# Substitutions in a minibinder against Drebrin-like protein A

The target was the ADF-H domain of Drebrin-like protein A from Xenopus laevis: SVNLSKNGAALQGAYKDVLDEKTKTDWALYTYEGNSNDIRLAETGDGGLEELVEELSSGKVMYAFCRVKDPNSGLPKFVLVNWTGEGVKDARKGACANHVSTMANFLKGAHVTINARAEEDVEPESIMEKVA

The starting minibinder was: SSEEEIVAAAEAQLEIMRERNKLAMKLLRRNGAPPEERQSIRADMKRQYLRAKILAERVDDPEARADMREIFEEKEEIYEKVMARLQQ

All structures and changes in binding described here were predicted by computation, and none was measured.

## Candidate 1: R29→Y/E70→W

The first candidate carried R29→Y/E70→W, and predicted binding was far weaker than for the starting design, our initial reference. On binder helix 1, R29 had rested against target E50 and E51, forming a salt bridge with the latter. On helix 3, E70 had paired with target R40 and K60 and hydrogen-bonded to the backbone of target G34.

With aromatic rings in their place, the binder could not be positioned reliably. Lost charge pairing was a plausible cause, and the reference stayed.

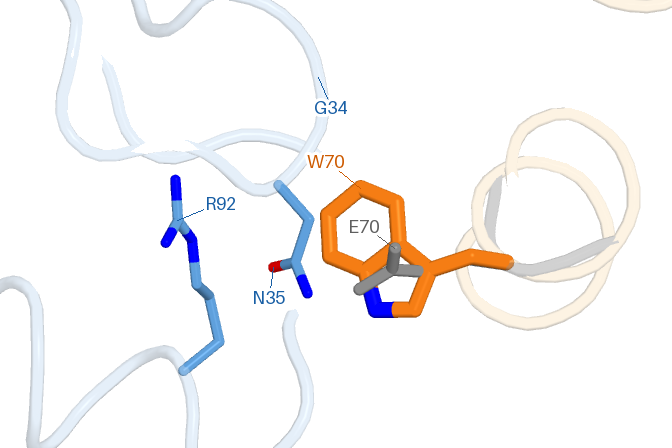
E70→W near target G34, N35 and R92, with the old binder overlaid on the new pose, the old side chain gray, the new one orange and target residues blue. The close-ups each come from a single predicted structure, whose polar contacts are dashed; a bond that most other predictions lack is treated as absent in the text.

## Candidate 2: K22→R/E70→D/M83→Q

With K22→R/E70→D/M83→Q, predicted binding was stronger. On binder helix 1, K22 had formed a salt bridge with target E43 and a hydrogen bond to the backbone of target T44. Arginine kept both and added bridges to target E51 and E55, probably because its broad guanidinium group can serve several carboxylates.

The shorter binder D70 still paired with target R40 and K60, trading the G34 hydrogen bond for one from its own backbone to K60. Binder position 83 had no steady contact before or after, while binder E77 gained a hydrogen bond to target S58. No substitution could be credited alone, and all three entered the new reference.

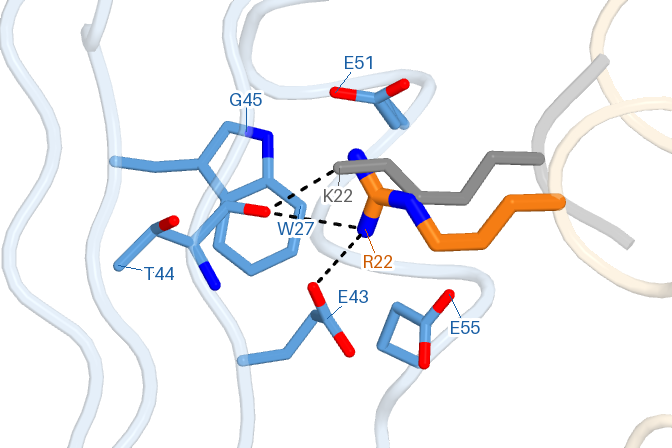
K22→R with target W27, E43, T44, E51 and E55.

## Candidate 3: V59→I/K75→R/I78→V

Next came V59→I/K75→R/I78→V, which weakened predicted binding. On binder helix 3, K75 had bridged target E43 and E55, whereas arginine reached only E43. Binder V78 lay against target E55 as isoleucine had, and loop position 59 stayed out of steady contact.

Other contacts shifted too: binder R22 moved its packing from target E43 to W27 and E51, and binder E77 lost a hydrogen bond to target S58. The missing bridge may have mattered, but it was not isolated. The candidate was dropped.

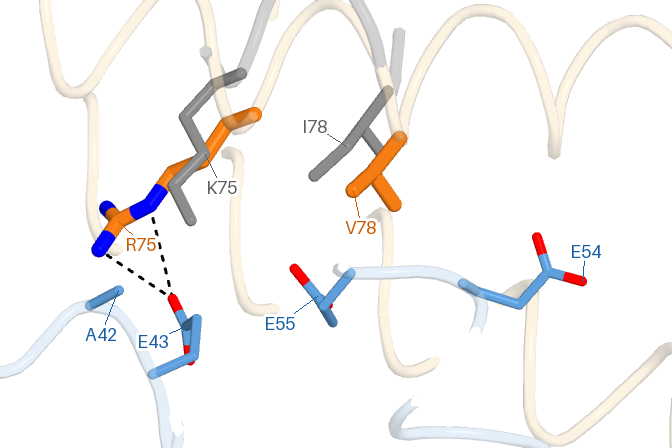
K75→R/I78→V with target A42, E43, E54 and E55.

## Candidate 4: M25→K/R85→H

Predicted binding fell sharply with M25→K/R85→H. Both binder residues had met target E54, M25 by packing from helix 1 and R85 through a salt bridge from helix 3. Histidine is shorter than arginine and mostly uncharged, so it probably could not sustain that bridge. No dependable arrangement emerged to check this, and the reference held.

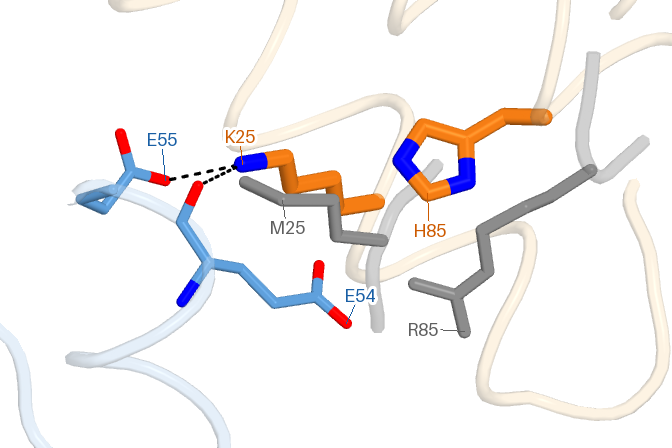
M25→K/R85→H with target E54 and E55.

## Candidate 5: R18→H/I71→Q

The pair R18→H/I71→Q made predicted binding much weaker. R18, on binder helix 1, had lain against target E43 and paired with its charge, while I71, on helix 3, had only grazed target R40. The new contacts were uncertain, but removing a positive charge beside an acidic surface offered a reasonable explanation. Neither substitution was kept.

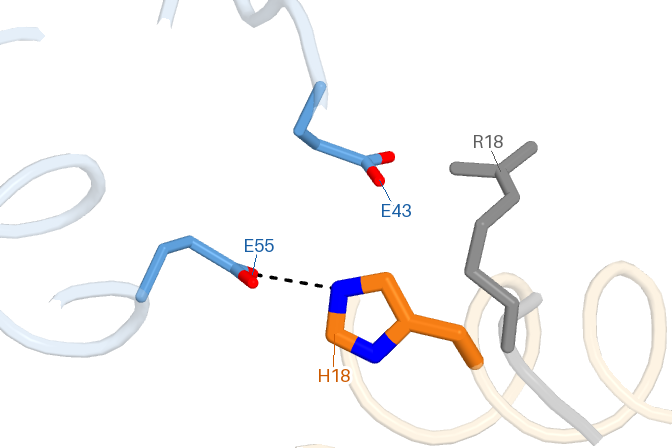
R18→H with target E43 and E55.

## Candidate 6: R18→Y/R29→Y/E74→Y

For R18→Y/R29→Y/E74→Y, predicted binding was again far weaker. In the reference, binder R18 had bridged to target E43, binder R29 to target E51 and E54, and E74 on binder helix 3 to target R40 and K60. Neutral, bulky tyrosines could replace none of those ion pairs, which may explain why the binder found no convincing placement. Candidate 2 remained the reference.

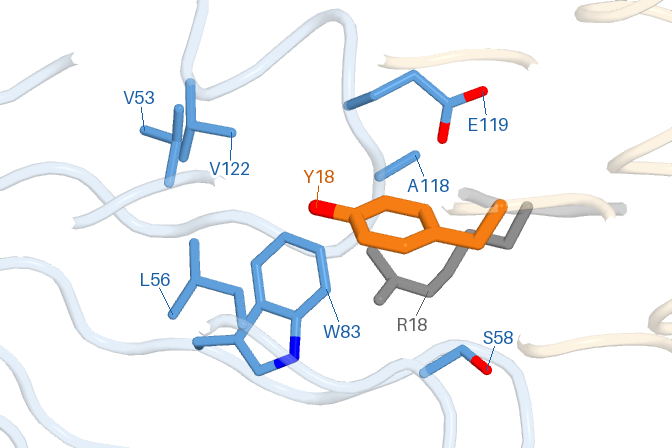
R18→Y near target V53, L56, W83 and E119, with the old binder overlaid on the new pose.

## Candidate 7: M25→Q/E74→D/E77→V

M25→Q/E74→D/E77→V left predicted binding about the same. Binder Q25 replaced packing against target E54 with hydrogen bonds to E54 and E55. Binder D74 kept the bridges to target R40 and K60, although binder D70 lost its links to them. On helix 3, valine gave up the hydrogen bonds that binder E77 had made with the target loop at S57 and S58.

Gains and losses may have cancelled, and the reference did not change.

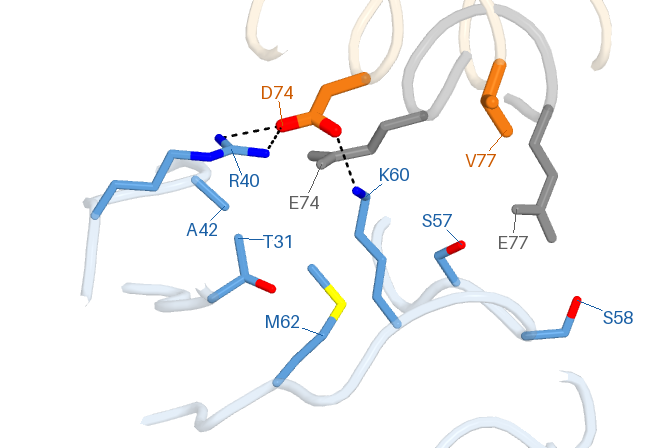
E74→D/E77→V with target R40, S57, S58 and K60.

## Candidate 8: M25→Y/K26→H

Much weaker predicted binding followed M25→Y/K26→H. On binder helix 1, M25 had leaned on target E54, and K26 had just brushed target D46 and E51. The rings might have crowded this patch, or the lost charge might have reduced attraction, but the modelled complex was too uncertain to tell. Both were discarded.

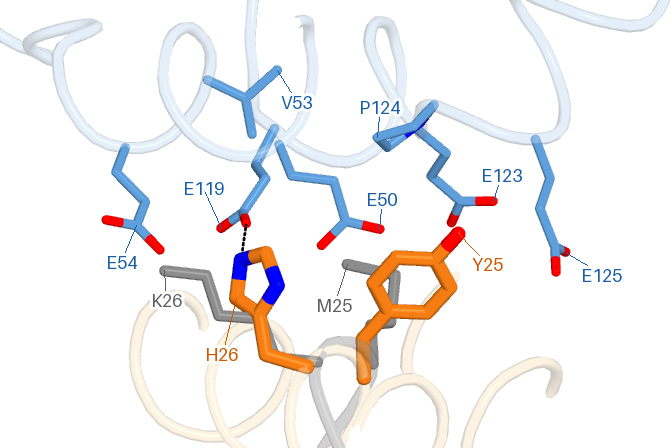
M25→Y/K26→H near target E50, V53, E54 and E119, with the old binder superimposed on the new pose.

## Candidate 9: M25→G/R38→K/D70→N

With M25→G/R38→K/D70→N, predicted binding weakened greatly. Glycine removed the binder side chain that had met target E54, while R38, on binder helix 2, had made no lasting contact. Asparagine preserved the size of binder D70 but removed the charge that had paired with target R40 and K60. That made it a suspect, though no trustworthy pose was available to confirm it. The reference stood.

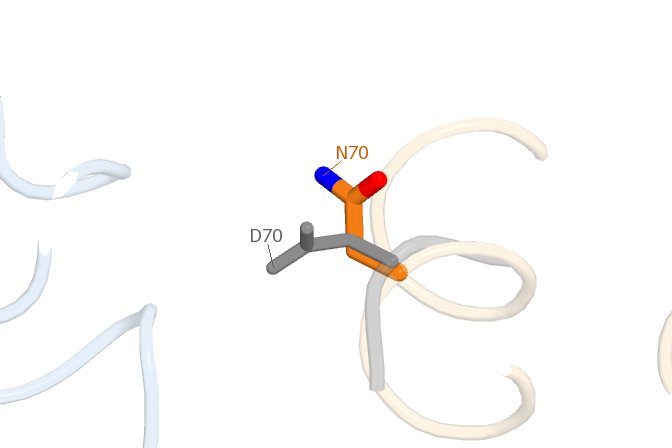
D70→N, with the old binder overlaid on the new pose and no target residue near enough to draw.

## Candidate 10: M25→G/A33→V/S40→A

The combination M25→G/A33→V/S40→A strengthened predicted binding. Binder G25 only skimmed target E54, where methionine had packed. Binder positions 33, in a loop, and 40, on helix 2, had no steady contact in either form. Elsewhere, binder K81 gained a hydrogen bond to the backbone of target L56.

These contacts did not fully explain the gain, but the result suggested that glycine alone had not caused the previous candidate's decline. This candidate became the reference.

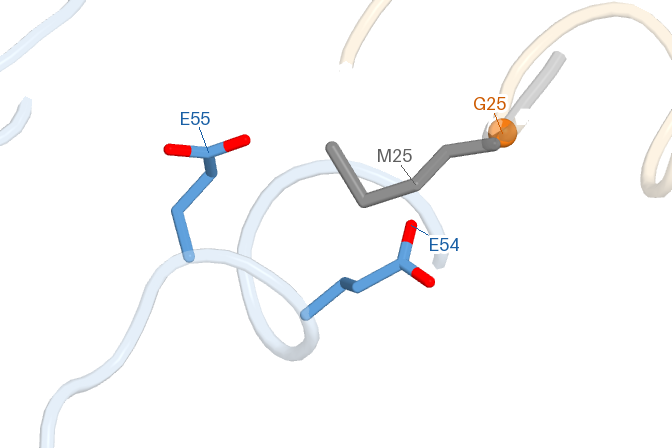
M25→G with target E54 and E55.

## Candidate 11: I78→Y/K81→I/V82→Y

Against that reference, I78→Y/K81→I/V82→Y gave far weaker predicted binding. Along binder helix 3, I78 had sat against target E55, and V82 had lightly touched target E54. Binder K81 had hydrogen-bonded to the target backbone at E54 and L56 and paired with target E119.

Isoleucine could supply none of those polar interactions, and the tyrosines may have been too large. The binder's position was left unresolved, and nothing was carried forward.

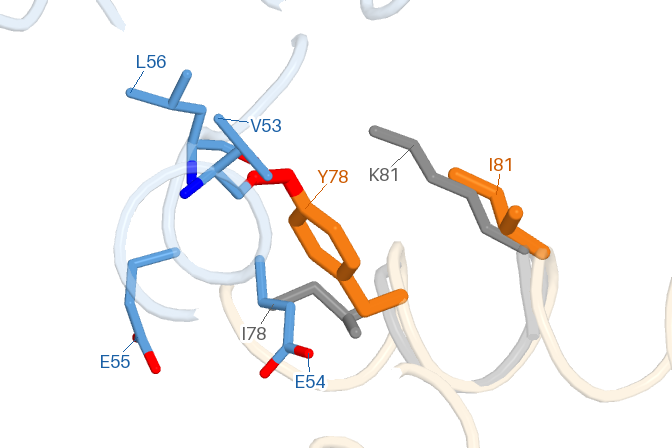
I78→Y/K81→I near target V53, E54, E55 and L56, with the old binder superimposed on the new pose.

## Candidate 12: M45→L/I78→V

Predicted binding became far stronger with M45→L/I78→V. Position 45, on binder helix 2, made no steady contact before or after, and binder V78 retained the packing against target E55. The new contacts appeared on helix 1, where binder R22 settled against target W27 and E51, and binder K26 bridged to target E51.

A subtle repacking of the helices might have been responsible. However, I78→V had also appeared in candidate 3, where predicted binding weakened, so valine could not simply take the credit. Both substitutions joined the reference.

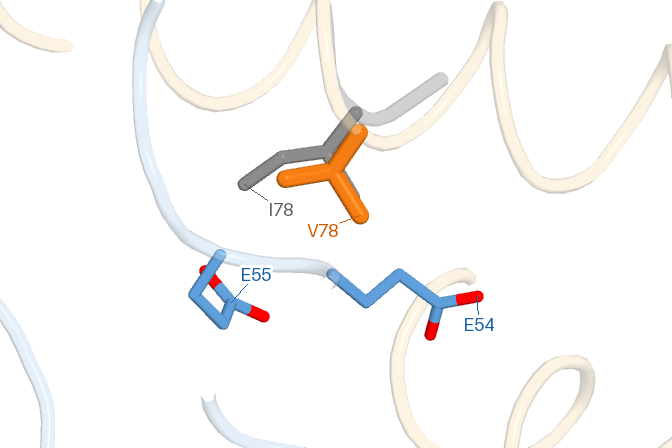
I78→V with target E54 and E55.

## Candidate 13: N21→G/K75→Q/E77→Q

N21→G/K75→Q/E77→Q produced much weaker predicted binding. Binder N21 had no regular target contact, though glycine could have loosened helix 1. Binder K75 had bridged target E43 and E55, and binder E77 had hydrogen-bonded to target S57 and S58. Glutamine can form hydrogen bonds but not salt bridges, so the loss at position 75 seemed a likely contributor. The new interface could not be defined with confidence, and the reference was retained.

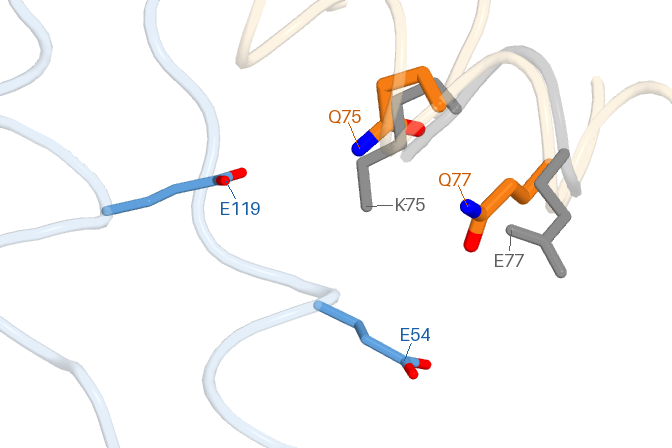
K75→Q/E77→Q near target E54 and E119, with the old binder overlaid on the new pose.

## Candidate 14: R29→S/D70→E

With R29→S/D70→E, predicted binding was far weaker. Binder R29 had packed against target E50 and E51 and bridged to E51 and E54, and serine kept none of this. Binder E70 still paired with target R40 and K60 but lacked the hydrogen bond that D70's backbone had made to K60.

Binder R22 also shifted, gaining a bridge to target D46 while losing its bridge to E55 and its packing against W27 and E51. Removing R29 may have unsettled helix 1, although the longer acid could have contributed. The candidate was set aside.

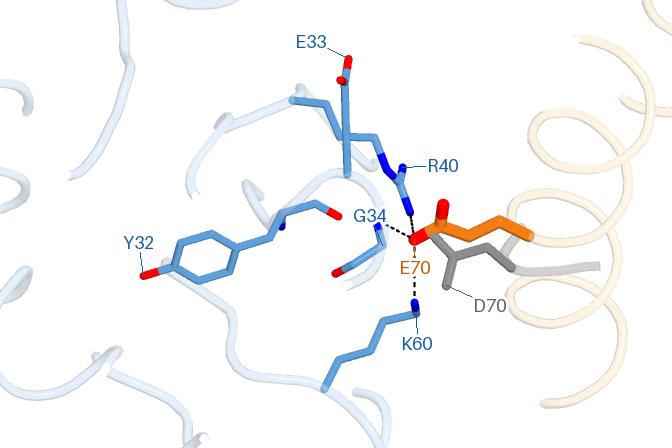
D70→E with target Y32, E33, G34, R40 and K60.

## The overall best design and what the predictions favored

Candidate 12 was the best overall, with far stronger predicted binding than the start and a confidently modelled interface. It carried K22→R/M25→G/A33→V/S40→A/M45→L/E70→D/I78→V/M83→Q.

Its sequence was: SSEEEIVAAAEAQLEIMRERNRLAGKLLRRNGVPPEERQAIRADLKRQYLRAKILAERVDDPEARADMRDIFEEKEEVYEKVQARLQQ

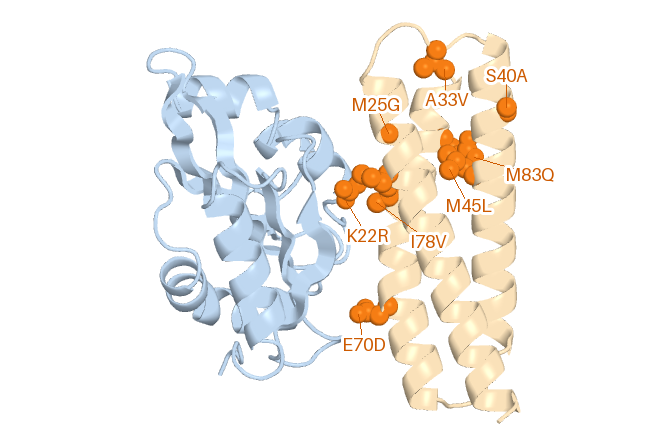
The whole final complex, with the target pale blue, the binder pale orange and side chains that differ from the start as orange spheres.

Above all, the predictions favored complementary charge. Long, positive binder side chains faced the target's acidic surface of E43, D46, E51, E54, E55 and E119. These were R18, R22, K26 and R29 on helix 1, and K75, K81 and R85 on helix 3. Binder acids at 70 and 74 answered target R40 and K60, with aspartate at 70 in the best designs. Binder E77 engaged target S57 and S58, though it was dispensable in one combination.

Small side chains at binder 25 and 78 suited the space beside target E54 and E55, depending on the accompanying substitutions. Because substitutions always came in groups, each positional preference remained an inference. The clearest things to avoid were new aromatic rings on this face and the loss of its paired charges: every candidate that neutralized a salt-bridging binder residue had far weaker predicted binding.